# Mutating a minibinder against a HalOD1 domain

The target is a HalOD1 output domain-containing protein from an unclassified Halobaculum, possibly just one domain of it: MSQDATVVRTAGDDACRAVIDAVAAARGVRPIDLDTPLYEAVDPDALRALFPADGRPSATTVEFAWTDCLVTVADGGRVTVTRTGSR

The starting design is a 93-residue minibinder: MIRVEDHFKVPKEKAEEFRKILIKIAKDFGFKESQIRSRDEGDDKIFVLSASAKPKLSKELLEKMRKVRKKGEKYARQFYKELGLPPPPPPSN

Predicted complex (target, then binder):
Amino acid sequence: MSQDATVVRTAGDDACRAVIDAVAAARGVRPIDLDTPLYEAVDPDALRALFPADGRPSATTVEFAWTDCLVTVADGGRVTVTRTGSR
Amino acid sequence: MIRVEDHFKVPKEKAEEFRKILIKIAKDFGFKESQIRSRDEGDDKIFVLSASAKPKLSKELLEKMRKVRKKGEKYARQFYKELGLPPPPPPSN
């Protein structure tokens, strides 16, 4: 089992874009090459509502699986992606 | 599965009082006591409300958590003021 690459991004203007970019980077592909849309893993409007572009600090953490990645969004928009290895 | 967590920081001197308050607020919005855990962090106690959703994170769940957060943060801030302390930074993840 691999422990996997970890990518960190700051959300900036759009938490959903940050998640997409971070997962693409963790998988070593361009965002356009991702086969699974984000909305199948998480409601994009809900994610943006939790982490709005105003950059305010937040005590909320969201964690979800998307593709073979574990995505965590915390600290007002800090995105951490860990690609979980296959067996 | 999707996991959402909110964190509340309070002074240790007020931790047991806050625990009772947070449990009551959380139950009012449909959360269970088992969804609340805590840890020590220096002179503070960190309470964590955790919820899961499948297959997707719903706006309804997020609104309930936001309401608990709003009410809980009011009490947490008040406890720091009562002790003459500055408000703390948000808890670490």

The site combines a target strand, Thr60 to Ala65, with the loop leading into it and a neighbouring patch that includes Val42, Ala46 and Leu50. The binder's first strand pairs with the target's backbone at Ala59, Thr61 and Glu63, while its second helix and the preceding loop lie against the patch. All structures and binding changes here come from computer prediction, not experiment. Each candidate is built on the running best, initially the starting design, and compared with it.

1. Binder Arg3 packs against target Glu63, shares a backbone hydrogen bond with it and forms a salt bridge to it. What does Arg3Tyr do? The candidate is less likely to bind, by the model, and is dropped. It has no reliable predicted placement on the target. Tyrosine could still pair through its backbone, so losing the positive charge opposite the glutamate is a plausible cause.

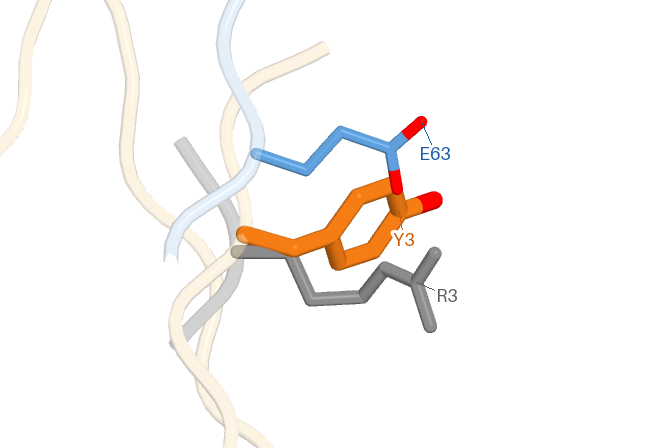
Arg3Tyr beside target Glu63, with the old side chain gray, the new one orange and the target's residues blue. These views use one predicted model apiece and draw its polar contacts as dashes; the text follows the consensus of the predictions, so the two can differ.

2. How does Arg3Tyr + Val4Tyr + Lys56Phe + Asn93Met fare? Besides Arg3, this replaces Val4, which rests on target Val62, and two loop residues that only graze the target. It underperforms in silico and is set aside. The model cannot dock it with confidence. Arg3Tyr was harmful alone and could account for the loss, so little is learned about the other three.

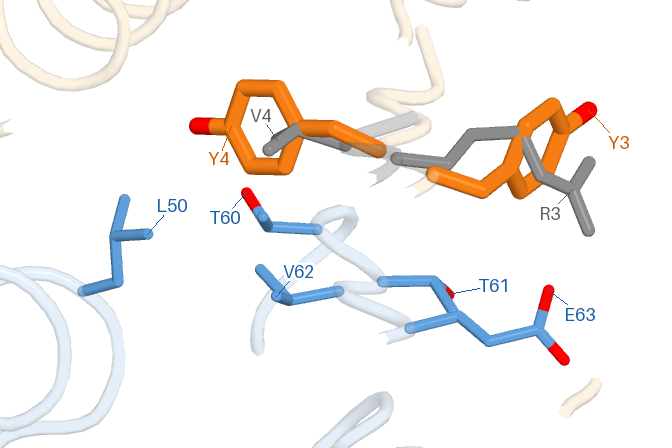
Arg3Tyr and Val4Tyr with target Leu50 and Thr60 to Glu63.

3. What follows from Val4Pro, at the strand position touching target Val62? A weaker binder is expected, and valine stays. No dependable complex emerges. Proline lacks a backbone NH and fits poorly within a sheet, so it probably distorts the strand that pairs with the target.

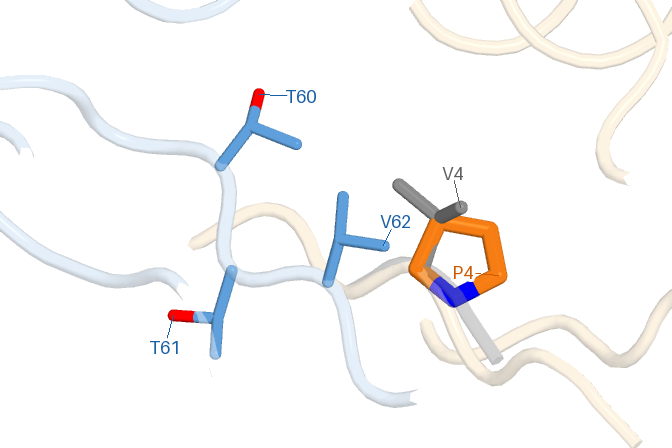
Val4Pro with target Thr60, Thr61 and Val62.

4. Arg69, on the binder's second helix, hydrogen-bonds to target Thr60. What is the effect of Arg69Tyr? The candidate performs about the same in silico and is not adopted. The tyrosine packs against target Ala59 instead, and this contact may roughly repay the lost hydrogen bond.

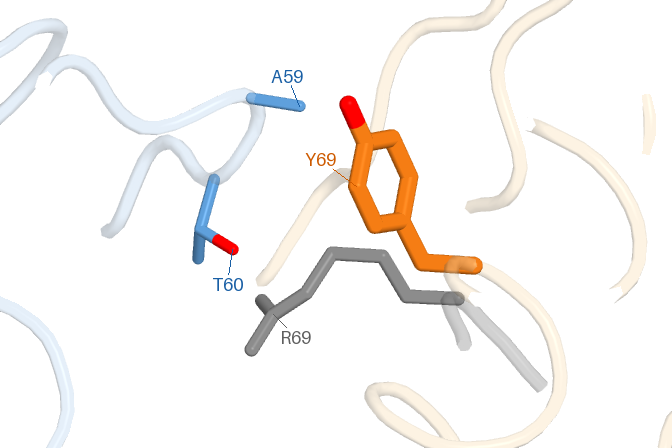
Arg69Tyr with target Ala59 and Thr60.

5. What about Ile2Thr + Glu5Lys + Leu62Phe + Asn93Asp? Ile2 touches target Val42 and Phe64, Glu5 pairs with Thr61, Leu62 lies on Ala46 and Leu50, and Asn93 is peripheral. Predicted binding is essentially unchanged, so the running best stands. Thr2 keeps only target Phe64, Phe62 covers Ala49 and Leu50, and Asp93 has no lasting contact, while binder Lys56 and Ser92 pick up packing. Lys5 retains the backbone bond despite the reversed charge, suggesting that the main chain matters most there.

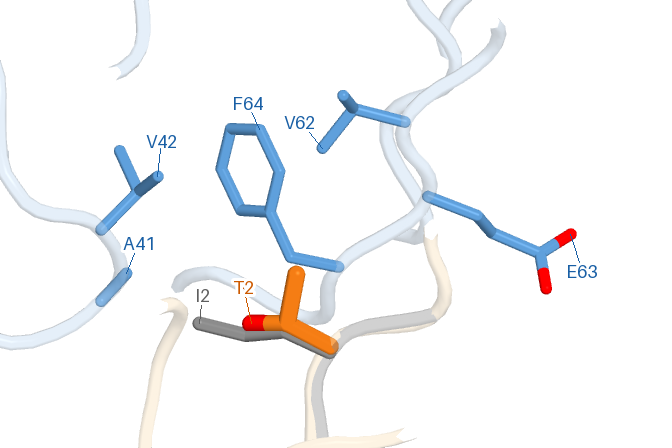
Ile2Thr with target Ala41, Val42 and Val62 to Phe64.

6. Met1Leu + Glu5Ala + Lys56Glu + Leu62Arg changes two residues that skim the target, along with the partner of target Thr61 and the leucine on Ala46 and Leu50. How does it compare? It is far less likely to bind, by the model, and is discarded. Its position on the target is uncertain. Arg62 brings charge to a nonpolar patch and Glu56 would lie near target Glu40, but neither suspect is isolated.

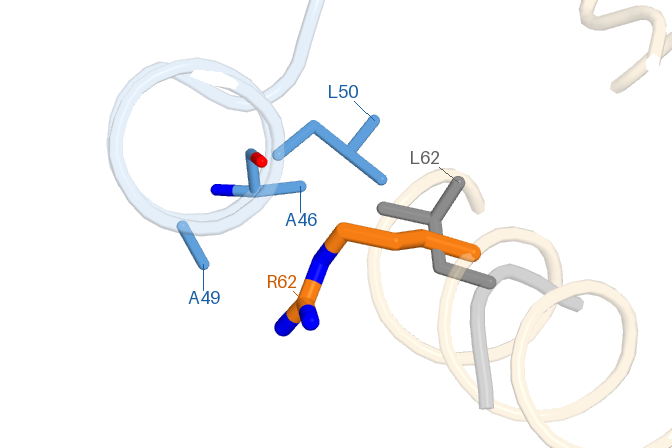
Leu62Arg with target Ala46, Ala49 and Leu50.

7. Three consecutive binder residues meet target Glu63, Val62 and Thr61. What happens with Arg3His + Val4Trp + Glu5Asn? The prediction is for a weaker binder, and none of the mutations is kept. The model finds no convincing arrangement. Mostly neutral histidine is a poor salt-bridge partner, and tryptophan may crowd the space valine filled; either could contribute.

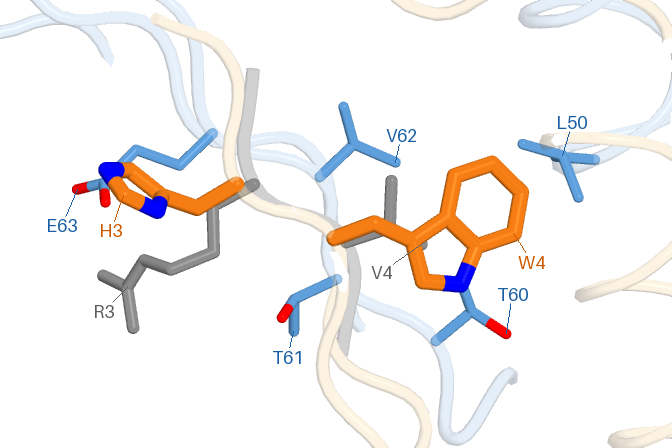
Val4Trp and Arg3His with target Leu50 and Thr60 to Glu63.

8. His7 hydrogen-bonds to the backbone of target Ala59 through both its main chain and its side chain. What does His7Tyr change? The candidate is about as likely to bind, by the model, and histidine remains. Tyrosine preserves the main-chain pairing and trades the other bond for packing on Ala59, apparently an even exchange.

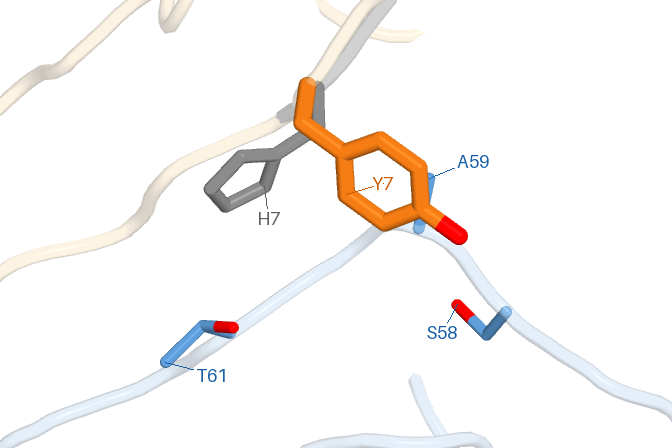
His7Tyr with target Ser58, Ala59 and Thr61.

9. How does Leu62Lys affect a design whose leucine covers target Ala46 and Leu50? It underperforms in silico, so leucine is retained. No trustworthy binding geometry is found. The likely cost is burying a charge against nonpolar side chains, which fits the earlier results with arginine and phenylalanine here.

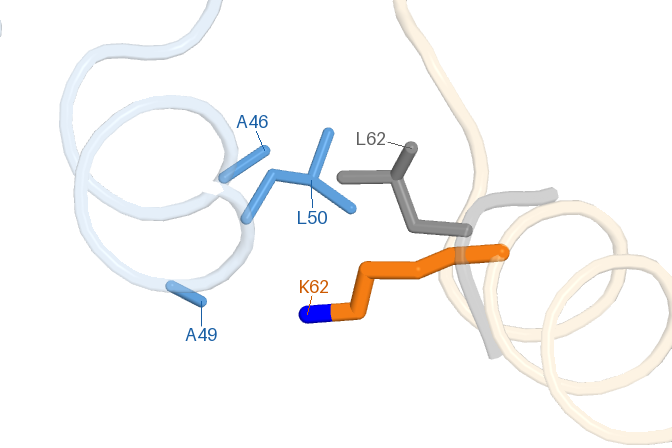
Leu62Lys with target Ala46, Ala49 and Leu50.

10. What comes of Arg3Gln + Leu57Gln + Leu62Lys + Pro91Asn? The old residues engage target Glu63, Val42 and the Ala46–Leu50 patch, with Pro91 just brushing Ala59. The candidate is expected to be a much weaker binder and is rejected. Its docking is unresolved. Removing the salt bridge and a second leucine probably compounds the known cost of Leu62Lys.

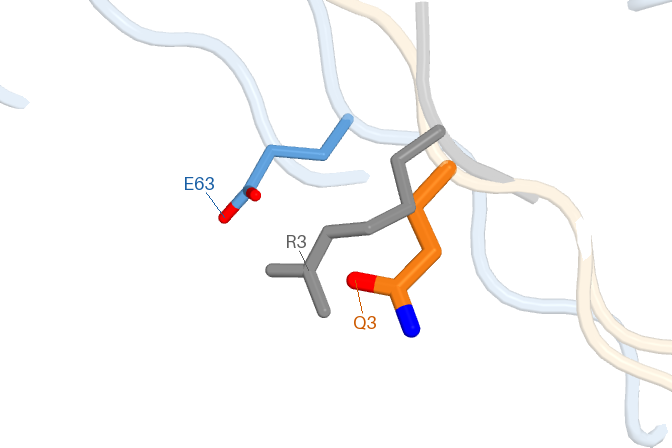
Arg3Gln beside target Glu63.

11. Asp6 packs on and hydrogen-bonds to target Thr60, while binder Ile46 and Arg66 make no consistent target contact. What is the result of Asp6Asn + Ile46Val + Arg66Leu? It outperforms by a wide margin in silico and becomes the running best. Asn6 keeps the hydrogen bond, Val46 stays out of the interface, and Leu66 packs on target Leu50. Binder Leu62 also reaches target Ala49, and Arg69 gains a hydrogen bond to target Ser58. Fuller cover of the nonpolar patch and one less negative charge facing an acidic target could both help, though their shares are unknown.

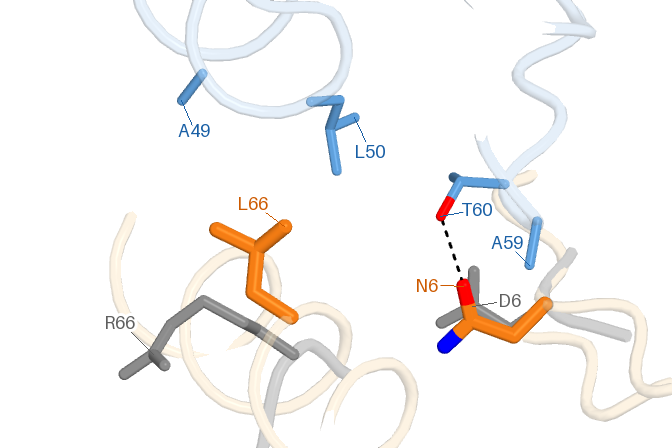
Asp6Asn and Arg66Leu with target Ala49, Leu50, Ala59 and Thr60.

12. How does Ile2Leu + Leu66Lys + Arg69Tyr do? Ile2 touches target Val42 and Phe64, Leu66 touches Leu50, and Arg69 bonds to Ser58 and Thr60 while packing on Ala59. The model rates it much less likely to bind, and it goes no further. Leu2 loses target Val42, Lys66 swaps its packing for a hydrogen bond to Ala49's backbone, and Tyr69 keeps only Ala59. Uncovering Leu50 may be costly, and Arg69 now has more bonds to lose than when its replacement was neutral.

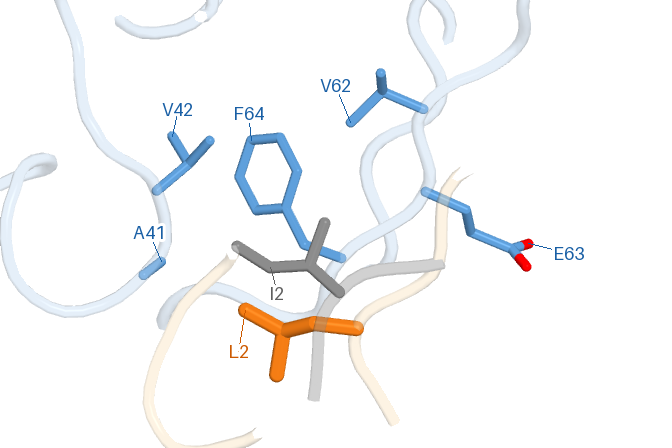
Ile2Leu with target Ala41, Val42 and Val62 to Phe64.

13. Val4 sits on target Val62, Lys56 bonds to the backbone of Tyr39, and Leu62 spans Ala46, Ala49 and Leu50. Where does Val4Phe + Lys56Arg + Leu62Ile land? Far below the running best in silico, so it is abandoned. The model gives no firm placement. A ring may be too bulky at position 4, and isoleucine's branching may suit the helix less well than leucine, but these effects cannot be separated.

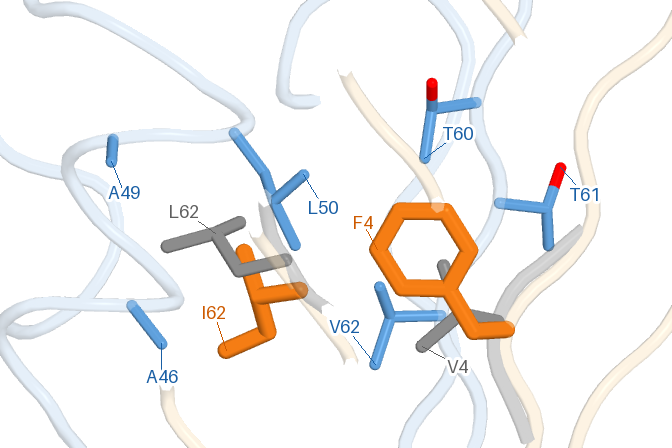
Val4Phe and Leu62Ile with target Ala46, Ala49, Leu50 and Thr60 to Val62.

14. Met1 only brushes target Glu63, Phe64 and Ala65. What does Met1Ile do? The candidate is expected to be a weaker binder, and methionine stays. Isoleucine makes no persistent contact, but so small a change at the interface does not really explain the loss.

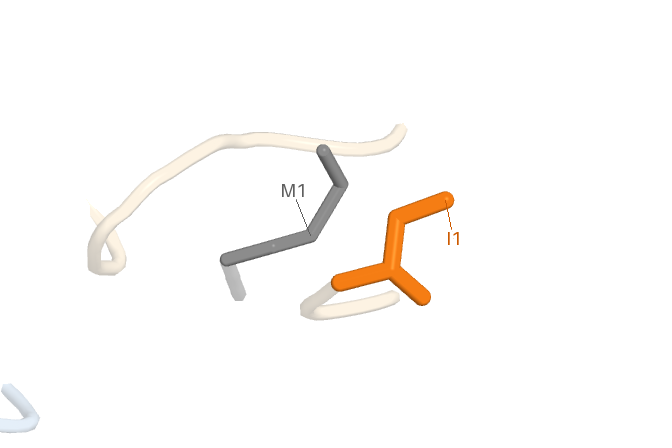
Met1Ile, with no target residue near enough to be drawn.

15. What is the outcome of Arg3Ile + Pro55Ser + Leu66His + Arg69Leu? Pro55 grazes target Ala41, and the others contact Glu63, Leu50 and Ser58 to Thr60, respectively. This candidate is less likely to bind, by the model, and is passed over. Ile3 keeps the backbone pairing without the salt bridge, His66 leaves Leu50, and Ser55 and Leu69 make only glancing contact. The lost side-chain interactions probably add up.

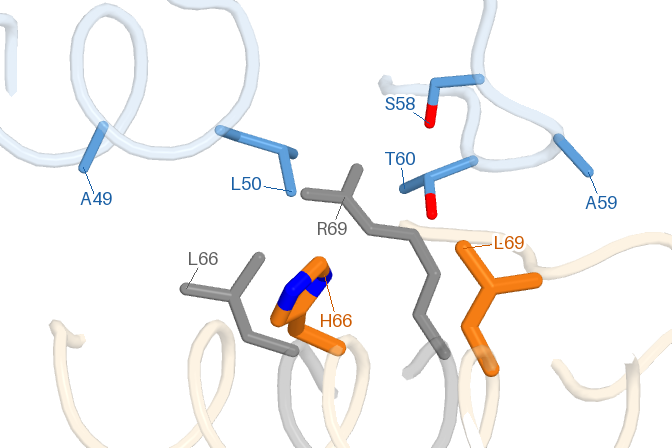
Arg69Leu and Leu66His with target Ala49, Leu50 and Ser58 to Thr60.

16. Lys56 hydrogen-bonds to the backbone of target Tyr39. How does Lys56Ser fare? A much stronger binder is expected, and it takes over as the running best. Serine itself holds no steady contact. Instead, binder Ile2, Pro55 and Ser58 gain packing on target Val62, Ala41 and Val42, respectively, while binder Leu57 and Leu62 lose target Ala46 and Ala49. The loop may settle differently, though the contacts do not clearly explain so large a gain.

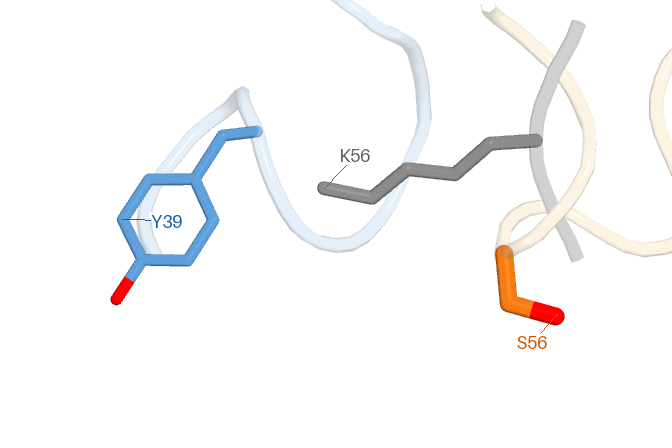
Lys56Ser beside target Tyr39.

17. What happens with Ile2Asn + His7Phe + Ser56Lys + Asn93Gln? Ile2 now packs on target Val42, Val62 and Phe64, His7 pairs with Ala59, Ser56 is free, and Asn93 bonds to Asp75. The candidate outperforms in silico, and all four mutations carry forward into a new running best. Asn2 bonds to the backbone of target Ala65, Phe7 adds packing on Ala59, and Gln93 bonds to the backbones of Ser58 and Asp75. Lys56 regains target Tyr39 and packs on Ala41, though binder Pro55 and Ser58 lose their contacts. Extra anchoring at both ends of the paired strand may explain the gain. Whether lysine helps or is merely outweighed remains open.

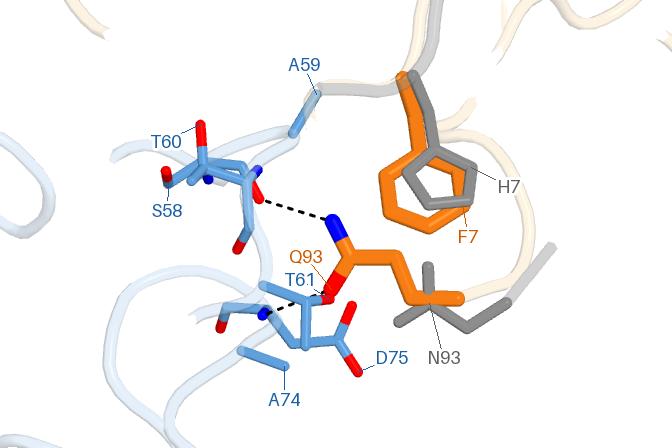
Asn93Gln and His7Phe with target Ser58 to Thr61, Ala74 and Asp75.

18. Asn2 bonds to target Ala65, Arg3 pairs with Glu63, and Leu85 has no regular target contact. What does Asn2Ile + Arg3Lys + Leu85Val bring? It underperforms badly in silico and is not kept. Lys3 preserves both the backbone bond and the salt bridge, and Val85 stays clear of the target. Ile2 loses the hydrogen bond without recovering its former packing, and binder Pro91 slips off target Ala59. Position 2 is the most visible suspect, although isoleucine served in earlier designs and the other mutations may contribute.

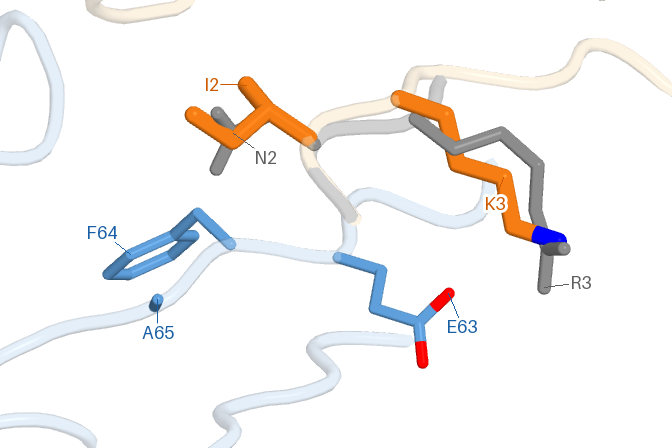
Arg3Lys and Asn2Ile with target Glu63, Phe64 and Ala65.

19. Val4 packs on target Val62. What is the effect of Val4Ile? Predicted binding is about level, and valine is retained. Isoleucine also reaches target Leu50 and Thr60. Both side chains are branched and strand-friendly, so the extra carbon seems to fit without adding a clear benefit.

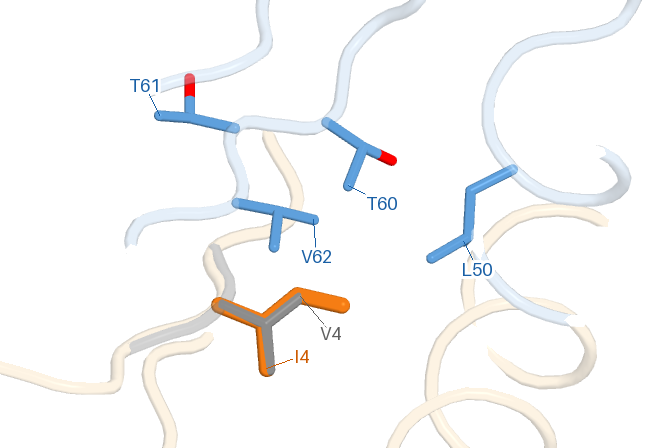
Val4Ile with target Leu50 and Thr60 to Val62.

The best design overall is candidate 17, which differs from the start by Ile2Asn + Asp6Asn + His7Phe + Ile46Val + Arg66Leu + Asn93Gln. It is far more likely to bind, by the model, and its interface is confidently predicted.

Its sequence is: MNRVENFFKVPKEKAEEFRKILIKIAKDFGFKESQIRSRDEGDDKVFVLSASAKPKLSKELLEKMLKVRKKGEKYARQFYKELGLPPPPPPSQ

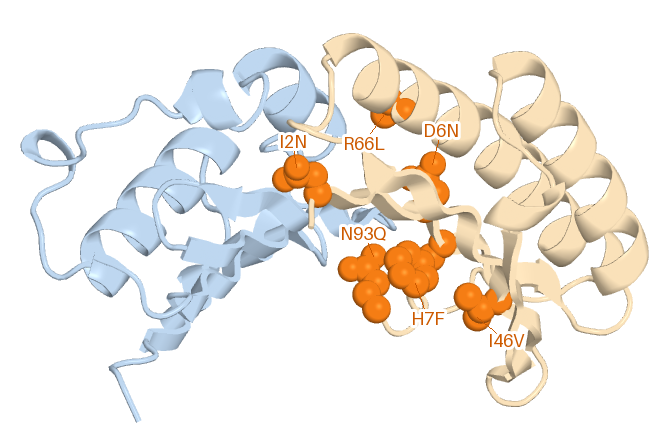
The final complex, with the target pale blue, the binder pale orange and the side chains that differ from the start as orange spheres.

Against this target, the predictions favor an unbroken binder strand whose positions 3, 5 and 7 pair with the backbone of target Glu63, Thr61 and Ala59. Along that strand they favor arginine at 3 for the salt bridge, valine or isoleucine at 4 against target Val62, a hydrogen-bonding side chain at 6 for Thr60, and a ring at 7. On the helix, they favor leucines at 62 and 66 over target Ala46, Ala49 and Leu50, with Arg69 reaching Ser58 and Thr60. Asn2 and Gln93 add bonds to the target's backbone, though they, like Asn6, Phe7 and Leu66, succeeded only in combination. Position 56 depends on context, since serine won alone but the best design has lysine.

The predictions weigh against proline in the paired strand, an uncharged residue at 3, a positive charge at 62 and isoleucine at 1. Large aromatics at 4 and polar replacements for Leu66 also look unfavorable, on the weaker evidence of combined mutations.